# Substitutions in an antibody Fv against a bacterial Dabb family protein

The target is a bacterial Dabb family protein, or possibly one domain of it.

Target sequence: MAIRHVFLWNVTPDADPVFVLNRLNELPDTIPGALSWTSGAHQGEEGNSGALWQYALVADYPSMEALEAYSDHPFHQQVVEELLPFFADRAVCDFALGEAEASN

Starting Fv: VH: EVQLVESGGGLVQPGGSLRLSCAASGFSIIIFNMHWVRQAPGKGLEWVGWIEGFRGDTDYADSVKGRFTISADTSKNTAYLQMNSLRAEDTAVYYCARTSFVSPPPRYWGQGTLVTVSS VL: DIQMTQSPSSLSASVGDRVTITCRASQDIGNSLAWYQQKPGKAPKLLIYSAIYRPSGVPSRFSGSGSGTDFTLTISSLQPEDFATYYCQQDYDSPYTFGQGTKVEIK

Predicted starting complex, target first:
Amino acid sequence: MAIRHVFLWNVTPDADPVFVLNRLNELPDTIPGALSWTSGAHQGEEGNSGALWQYALVADYPSMEALEAYSDHPFHQQVVEELLPFFADRAVCDFALGEAEASN
Amino acid sequence: EVQLVESGGGLVQPGGSLRLSCAASGFSIIIFNMHWVRQAPGKGLEWVGWIEGFRGDTDYADSVKGRFTISADTSKNTAYLQMNSLRAEDTAVYYCARTSFVSPPPRYWGQGTLVTVSS
Amino acid sequence: DIQMTQSPSSLSASVGDRVTITCRASQDIGNSLAWYQQKPGKAPKLLIYSAIYRPSGVPSRFSGSGSGTDFTLTISSLQPEDFATYYCQQDYDSPYTFGQGTKVEIK
Repeated sequence: MAIRHVFLWNVTPDADPVFVLNRLNELPDTIPGALSWTSGAHQGEEGNSGALWQYALVADYPSMEALEAYSDHPFHQQVVEELLPFFADRAVCDFALGEAEASN
Repeated sequence: EVQLVESGGGLVQPGGSLRLSCAASGFSIIIFNMHWVRQAPGKGLEWVGWIEGFRGDTDYADSVKGRFTISADTSKNTAYLQMNSLRAEDTAVYYCARTSFVSPPPRYWGQGTLVTVSS
Repeated sequence: DIQMTQSPSSLSASVGDRVTITCRASQDIGNSLAWYQQKPGKAPKLLIYSAIYRPSGVPSRFSGSGSGTDFTLTISSLQPEDFATYYCQQDYDSPYTFGQGTKVEIK
């Protein structure tokens, strides 16, 4: 069953948010397995009723096993360790897709 | 390869202290959460506590709160369990375990180290 | 604290049998439920996380189901190497408590 991986983050005041975004986007260039990968900065108003999330990425994987392989990859671990000091906060939501939705 | 090796177990008298080490290799402990879990001889698993790798936040089971302290030394890639005011009921095999990014529960476990609290 | 109650405490079964072990939480824990296998003298091995997912390397005969308060581990065709004690654990809220265990014996 395909899995949609949603990662949200805020940067610390002294972080370069463009560096963080670009570094995260290197992940699919090095680590195979993603069906899709999309990222960007917050544009809407709805998130302002509570904690604002500044950035998101959304990536689809063919299975939870595939997502696990990506997350365990040494390059992923390296990027996480490098970026940890720049994250003020972060959140993850991984959820199952219908097969037709994953192919889109 | 992910490896966790506990050490520091042994025989200790009631009221005594002991420090366990959990040496990690194949990953950096700063990016994962580390748990301590114990198992008394012939009994089930009991969660002891955890440490969040980057911030160092900790929490403990009520049975050990105030007596046990979990810490980490990132320069040695090692987590520690400091056990004070030991009691006979603390006799157990102590395991350390690491989470993964996709699985919140302990995923990778060490071999365990035996602590015996006896006169 | 969230209490985890497993049933049965022990069972005996034959190779090839379908085995079902249940775990009940004292409050709604969503899908924050793990299953472990432990053989004598060995560390626990994670079989299921988030109620239904197998980590890589776990045989497909192991499956998890349930949400909320009632959870089930199923072994679809018991093998000789499945002789072990099985534990559930909730990872919803600290302290992250275990069930008391279920011993599975092969006839």

The site is largely helical. It runs from M64, L67, E68 and S71, through the loop residue D72, to H76, Q77, V80, E81, L84 and P85, with a strand just beyond. Exposed hydrophobic side chains lie among acidic ones.

Binder residues carry H: or L: for the heavy or light chain, target residues have no prefix, and numbering is sequential along each chain. All structures are computed, and binding effects are predicted from them rather than measured.

## Step 1: H:V102H

In CDR-H3, H:V102 rests against L67 and E68. Histidine here is expected to reduce affinity. It keeps L67 and hydrogen-bonds to S71 and D94, while H:102 gives up E68 and L:Y49 picks it up. The new bonds may not repay the cost of burying a polar ring.

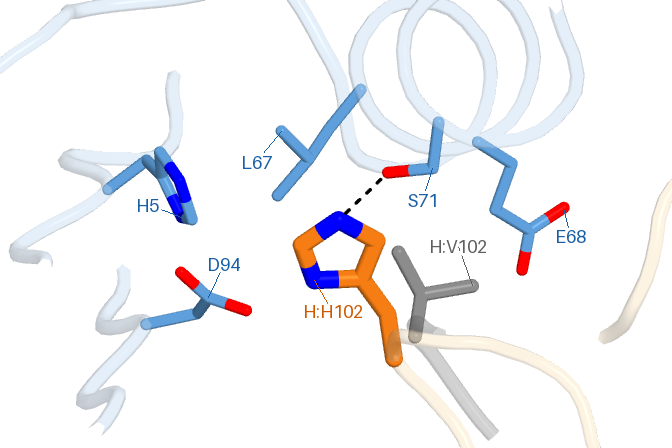
H:V102H near L67, E68, S71 and D94, with the old side chain gray, the new one orange and target residues blue. The close-ups each come from a single predicted structure, whose polar contacts are dashed; the text follows the consensus of the predictions, so the two can differ.

## Step 2: H:V102N/L:Y49L

The same valine becomes asparagine, and framework residue L:Y49, which lies against M64, becomes leucine. The modelled interaction gets weaker. H:N102 trades L67 and E68 for V92, and L:L49 has no stable partner, although L:S56 adds a hydrogen bond to E68. Lost hydrophobic packing at either position could be responsible.

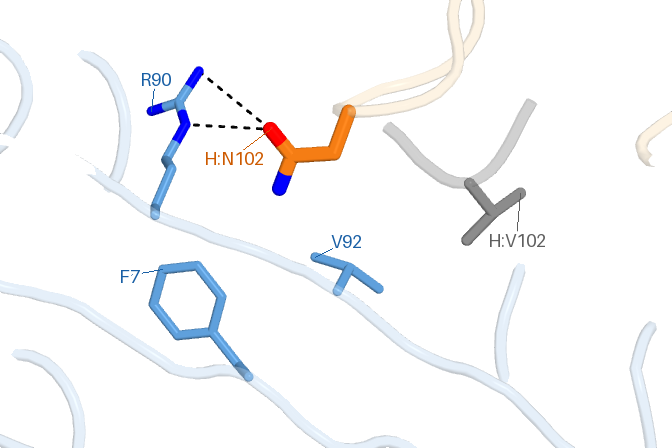
H:V102N near F7, R90 and V92, with the old binder overlaid on the new pose.

## Step 3: H:F27Q/H:I30K

In CDR-H1, H:F27 grazes Q77 and H:I30 leans on E81. Predicted binding is reduced. The pose shifts, with H:Q27 against Q77 and H:K30 against L84, forming no salt bridge to E81. Contacts with F87 and R90 appear, but H:I31 and H:F32 both leave Q77, which may outweigh those gains.

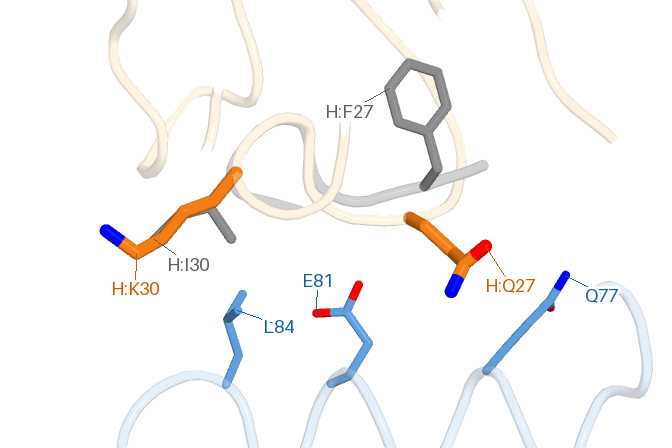
H:F27Q/H:I30K near Q77, E81 and L84, with the old binder overlaid on the new pose.

## Step 4: H:I30Y/L:Y49F

Tyrosine replaces the isoleucine beside E81, and the ring against M64 loses its hydroxyl. The pair is expected to enhance affinity and is carried forward. H:Y30 spans E81 and L84, and L:F49 keeps M64, though H:S28 loses its hydrogen bond to E81. Broader coverage of the helix or a less polar neighbor for methionine could explain the gain.

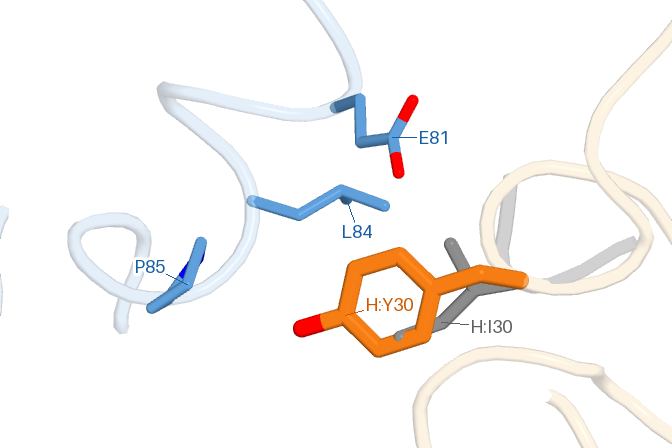
H:I30Y beside E81, L84 and P85.

## Step 5: H:I31E/H:Y108F

H:I31 nestles among Q77, V80, E81 and L84, whereas H:Y108 in CDR-H3 only brushes D72. The modelled interaction gets much weaker. The variant cannot be placed reliably, so its contacts are unknown. A carboxylate would plausibly be unwelcome between hydrophobic side chains and the acidic E81.

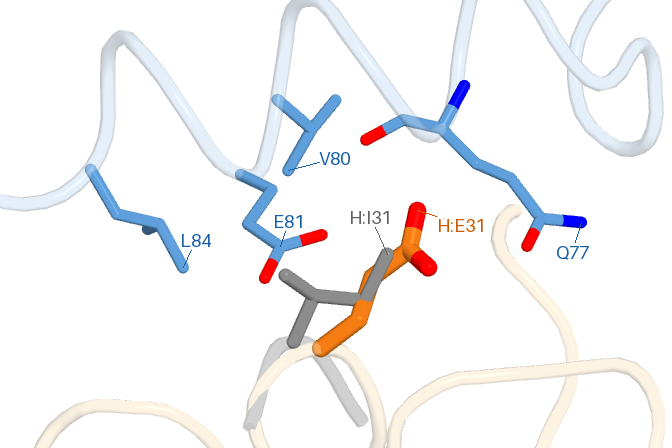
H:I31E overlaid on the earlier design's pose, near Q77, V80, E81 and L84.

## Step 6: H:Y108S

This step changes only the tyrosine that brushes D72. Predicted binding is sharply reduced. Serine makes no lasting target contact, but losing so faint a touch hardly explains the drop. The ring may instead support the conformation of CDR-H3.

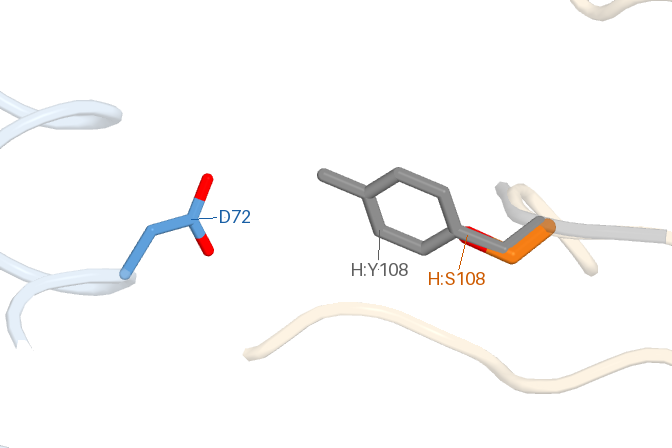
H:Y108S beside D72.

## Step 7: H:Y108F

The tyrosine near D72 now loses just its hydroxyl. Predicted binding is essentially unchanged, and the best design so far keeps tyrosine. Phenylalanine has no stable target contact either, suggesting that the ring matters within the antibody. The result also points to H:I31E as the main liability in step 5.

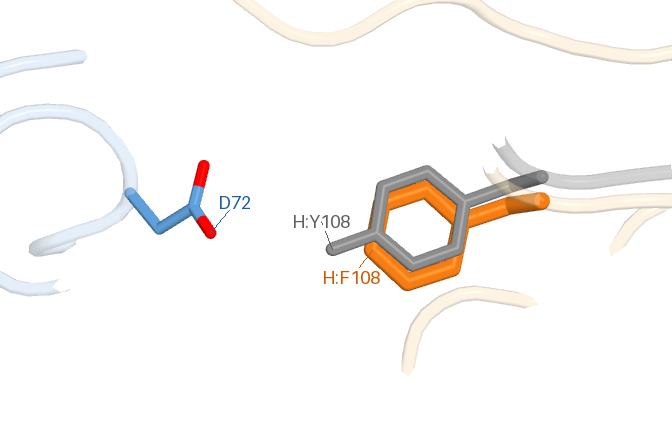
H:Y108F beside D72.

## Step 8: H:Y30A/H:F54H

H:Y30 covers E81 and L84, and H:F54 in CDR-H2 covers L84 and P85. Replacing both is expected to reduce affinity greatly. Alanine scarcely reaches L84, and histidine keeps L84 but loses P85. The H:S28 bond to E81 returns, apparently too little to offset the thinner cover on this hydrophobic patch.

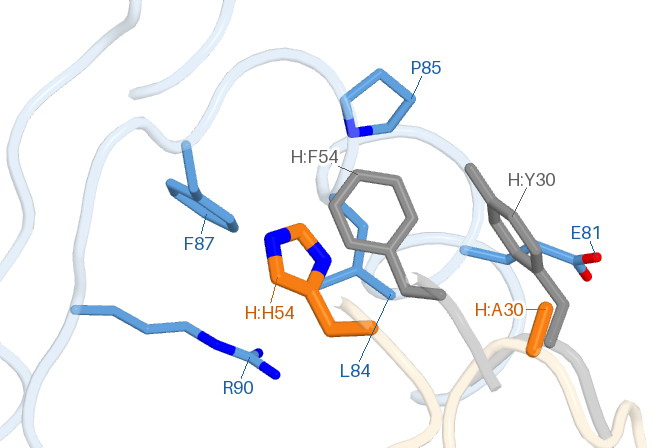
H:Y30A/H:F54H near E81, L84, P85, F87 and R90.

## Step 9: H:F54W

The phenylalanine on L84 and P85 becomes tryptophan. The modelled interaction gets stronger, making this the best design so far. H:W54 lies against L84, F87, D89 and R90 and hydrogen-bonds to the L84 backbone. H:R55 gains a salt bridge with D89, and H:S28 regains its bond to E81 as H:Y30 leaves that residue. The indole probably suits this spot because it combines a hydrogen-bond donor with a surface wide enough to bridge helix and strand.

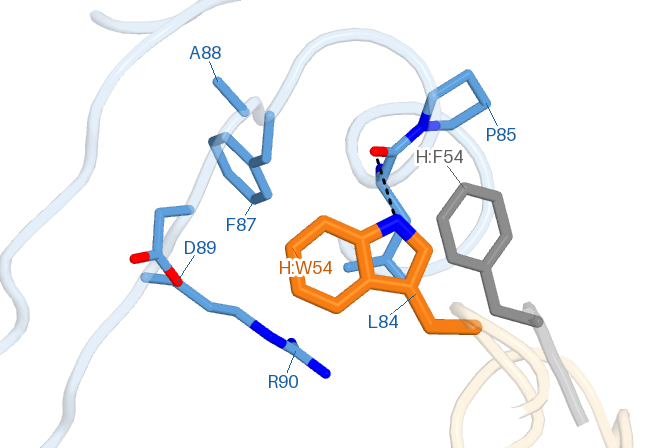
H:F54W among L84, P85, F87, A88, D89 and R90.

## Step 10: H:R55T/H:R107K

H:R55 pairs with D89 and hydrogen-bonds to the A88 backbone, while H:R107 in CDR-H3 forms a salt bridge with E68. With both replaced, predicted binding is reduced. Lysine preserves the E68 bridge, but threonine holds neither partner. H:W54 also loses F87 and its backbone bond, and H:S28 its bond to E81. This implicates H:R55T, although it is not tested alone.

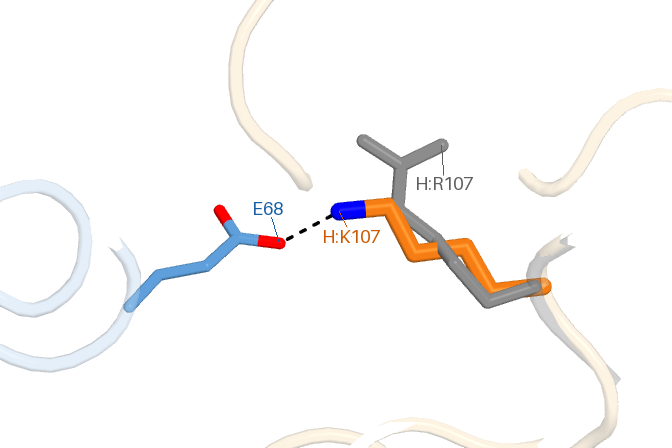
H:R107K beside E68.

## Step 11: H:F27N/L:I52D

H:F27 skims Q77, and L:I52 in CDR-L2 has no regular target partner. These substitutions are expected to reduce affinity substantially. H:N27 contacts and hydrogen-bonds to Q77, which also meets H:F101 in place of H:F32. L:D52 stays unengaged, yet L:F49 loses M64 and L:S56 its backbone bond to E68. Either substitution may unsettle its loop.

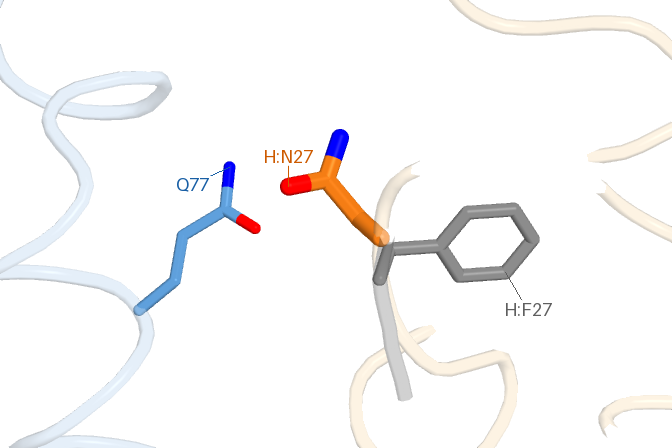
H:F27N beside Q77.

## Step 12: H:Y30L/H:W54Y

H:Y30 now sits on L84 and P85, and H:W54 reaches from L84 to R90. The modelled interaction becomes far weaker. Leucine touches only E81, tyrosine retreats to L84 and P85, and the H:R55 bridge to D89 breaks. Withdrawal from the strand is a likely cause, though losing the ring at H:30 may contribute.

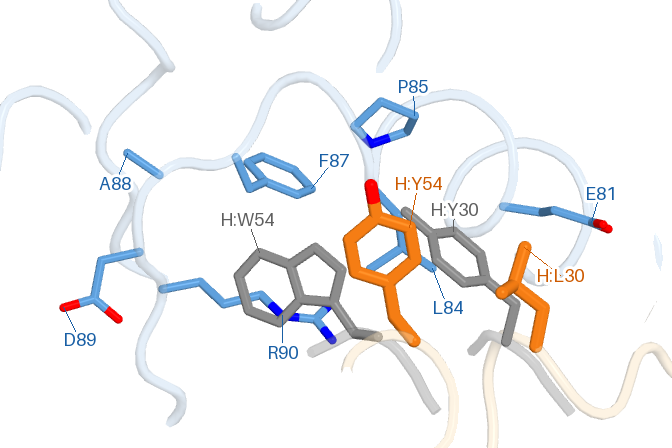
H:Y30L/H:W54Y near E81, L84, P85, F87, D89 and R90.

## Step 13: H:F27M/L:A51V

H:F27 has only its glancing contact with Q77, and L:A51 in CDR-L2 has no persistent one. Predicted binding is greatly reduced. Neither new residue engages the target, and the contacts do not explain a loss this large. Disturbed packing inside the Fv is one possibility.

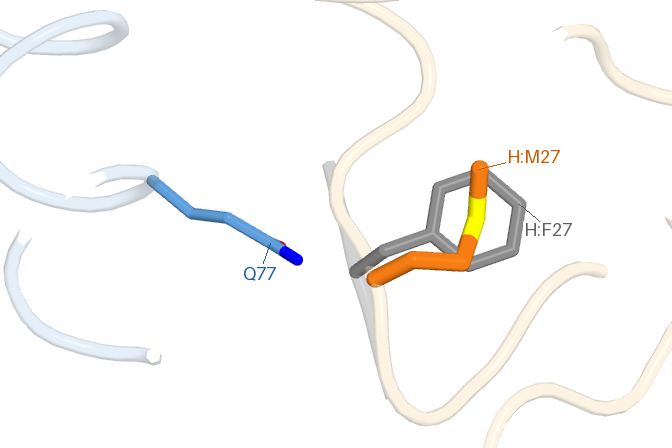
H:F27M beside Q77.

## Step 14: L:I52S

Serine replaces L:I52, which has no stable hold on the target. Expected affinity stays about the same, and isoleucine is retained. Serine finds no steady partner either, so hydrophobic bulk seems dispensable here.

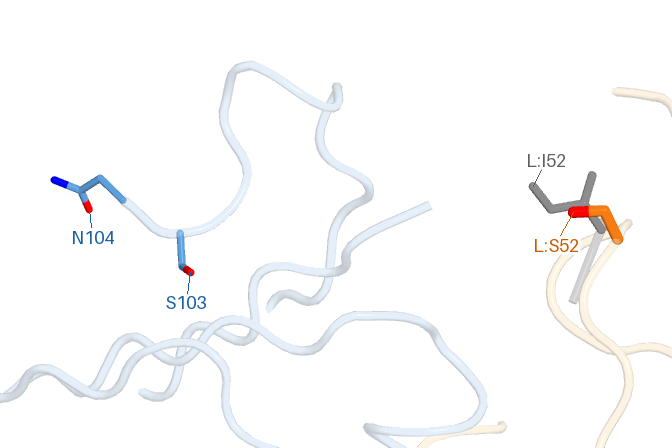
L:I52S near the target's S103 and N104.

## Step 15: H:G26L/H:V102Q

H:G26 in CDR-H1 just reaches Q77, and H:V102 now contacts M64, L67 and E68. The modelled interaction weakens. Leucine makes no lasting contact, while glutamine keeps all three partners and hydrogen-bonds to S71. L:F49 gains E68, but L:S56 loses its backbone bond there. Burying an amide or sacrificing glycine's flexibility could be the cost.

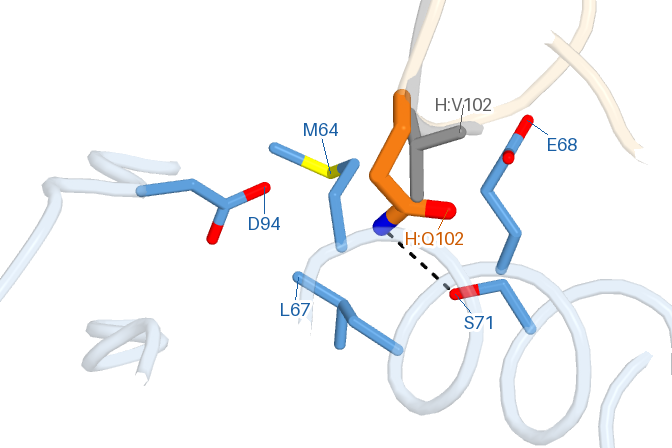
H:V102Q among M64, L67, E68, S71 and D94.

## Step 16: H:P105S/L:P95T

These prolines, in CDR-H3 and CDR-L3, have no consistent contact with the target. Predicted binding is improved, and both substitutions are kept. The new residues are equally unengaged, so contacts offer no explanation. Removing one or both prolines may let the loops settle more favorably.

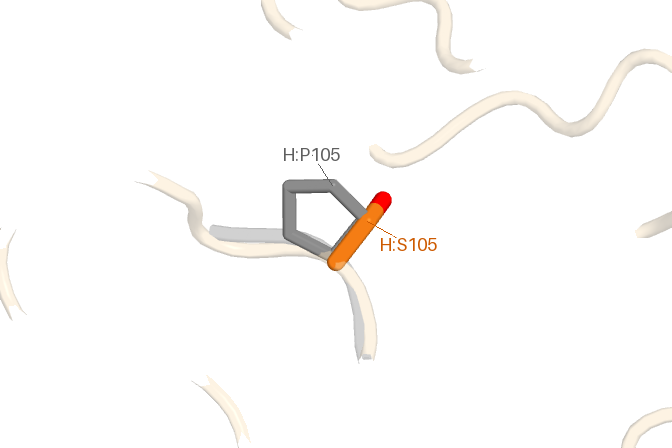
H:P105S, with no target residue close enough to draw.

## Step 17: H:F32H/H:Y108R

H:F32 in CDR-H1 rests on Q77, and H:Y108 lightly touches D72. The pair is expected to reduce affinity markedly. Histidine hydrogen-bonds to Q77, which H:F101 also reaches, and both H:R108 and H:R98 form salt bridges with D72. However, H:W54 loses F87, D89 and its bond to the L84 backbone. The new polar links may come at the expense of that fit, or of the support the aromatic rings provide.

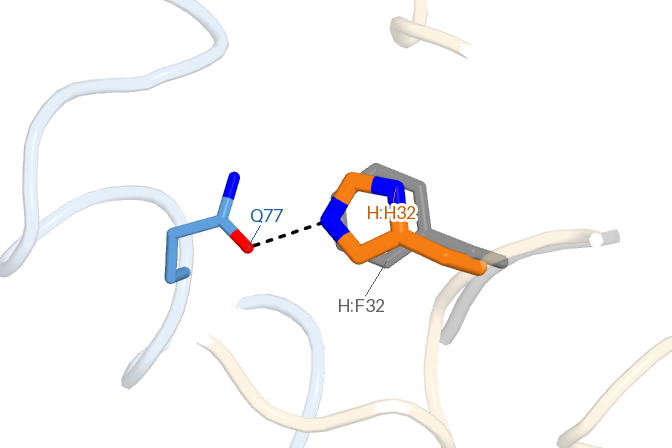
H:F32H beside Q77.

## The final design and what the target wants

The best design overall comes from step 16 and carries H:I30Y/H:F54W/H:P105S/L:Y49F/L:P95T. Its predicted binding is much improved over the start, and its interface is modelled with confidence.

Final Fv: VH: EVQLVESGGGLVQPGGSLRLSCAASGFSIYIFNMHWVRQAPGKGLEWVGWIEGWRGDTDYADSVKGRFTISADTSKNTAYLQMNSLRAEDTAVYYCARTSFVSPSPRYWGQGTLVTVSS VL: DIQMTQSPSSLSASVGDRVTITCRASQDIGNSLAWYQQKPGKAPKLLIFSAIYRPSGVPSRFSGSGSGTDFTLTISSLQPEDFATYYCQQDYDSTYTFGQGTKVEIK

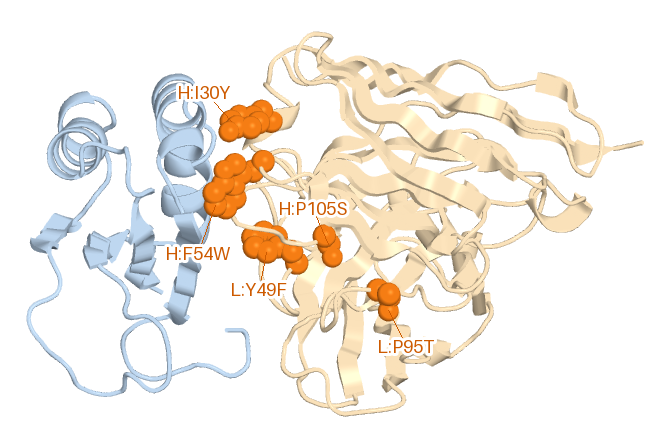
The final complex, with the target pale blue, the binder pale orange and side chains that differ from the start as orange spheres.

The predictions favor broad aromatic cover around L84. Tryptophan at H:54 is the one gain traced to a single substitution, and it is flanked by tyrosine at H:30 and by arginine at H:55, which pairs with D89. Along the same helix, the favored design has hydrophobic H:I31 against V80 and L84, H:F32 on Q77, H:F101 against H76 and V80, and H:S28 bonded to E81.

Around M64 and L67, the models favor a compact nonpolar residue at H:102, accompanied by rings at L:49 and L:53. Nearby, E68 takes a positive charge from H:107 and a backbone bond from L:S56. Away from the main contacts, they favor an aromatic ring at H:108 and the joint replacement of the prolines at H:105 and L:95.

The predictions argue against an acid at H:31, polar residues at H:102 and smaller side chains at H:30 and H:54. Replacing H:F27 also looks risky, although much of this evidence comes from paired substitutions. Extra hydrogen bonds or salt bridges to S71, D72 or Q77 never accompany better predicted binding here, so the models give no reason to trade existing packing for them.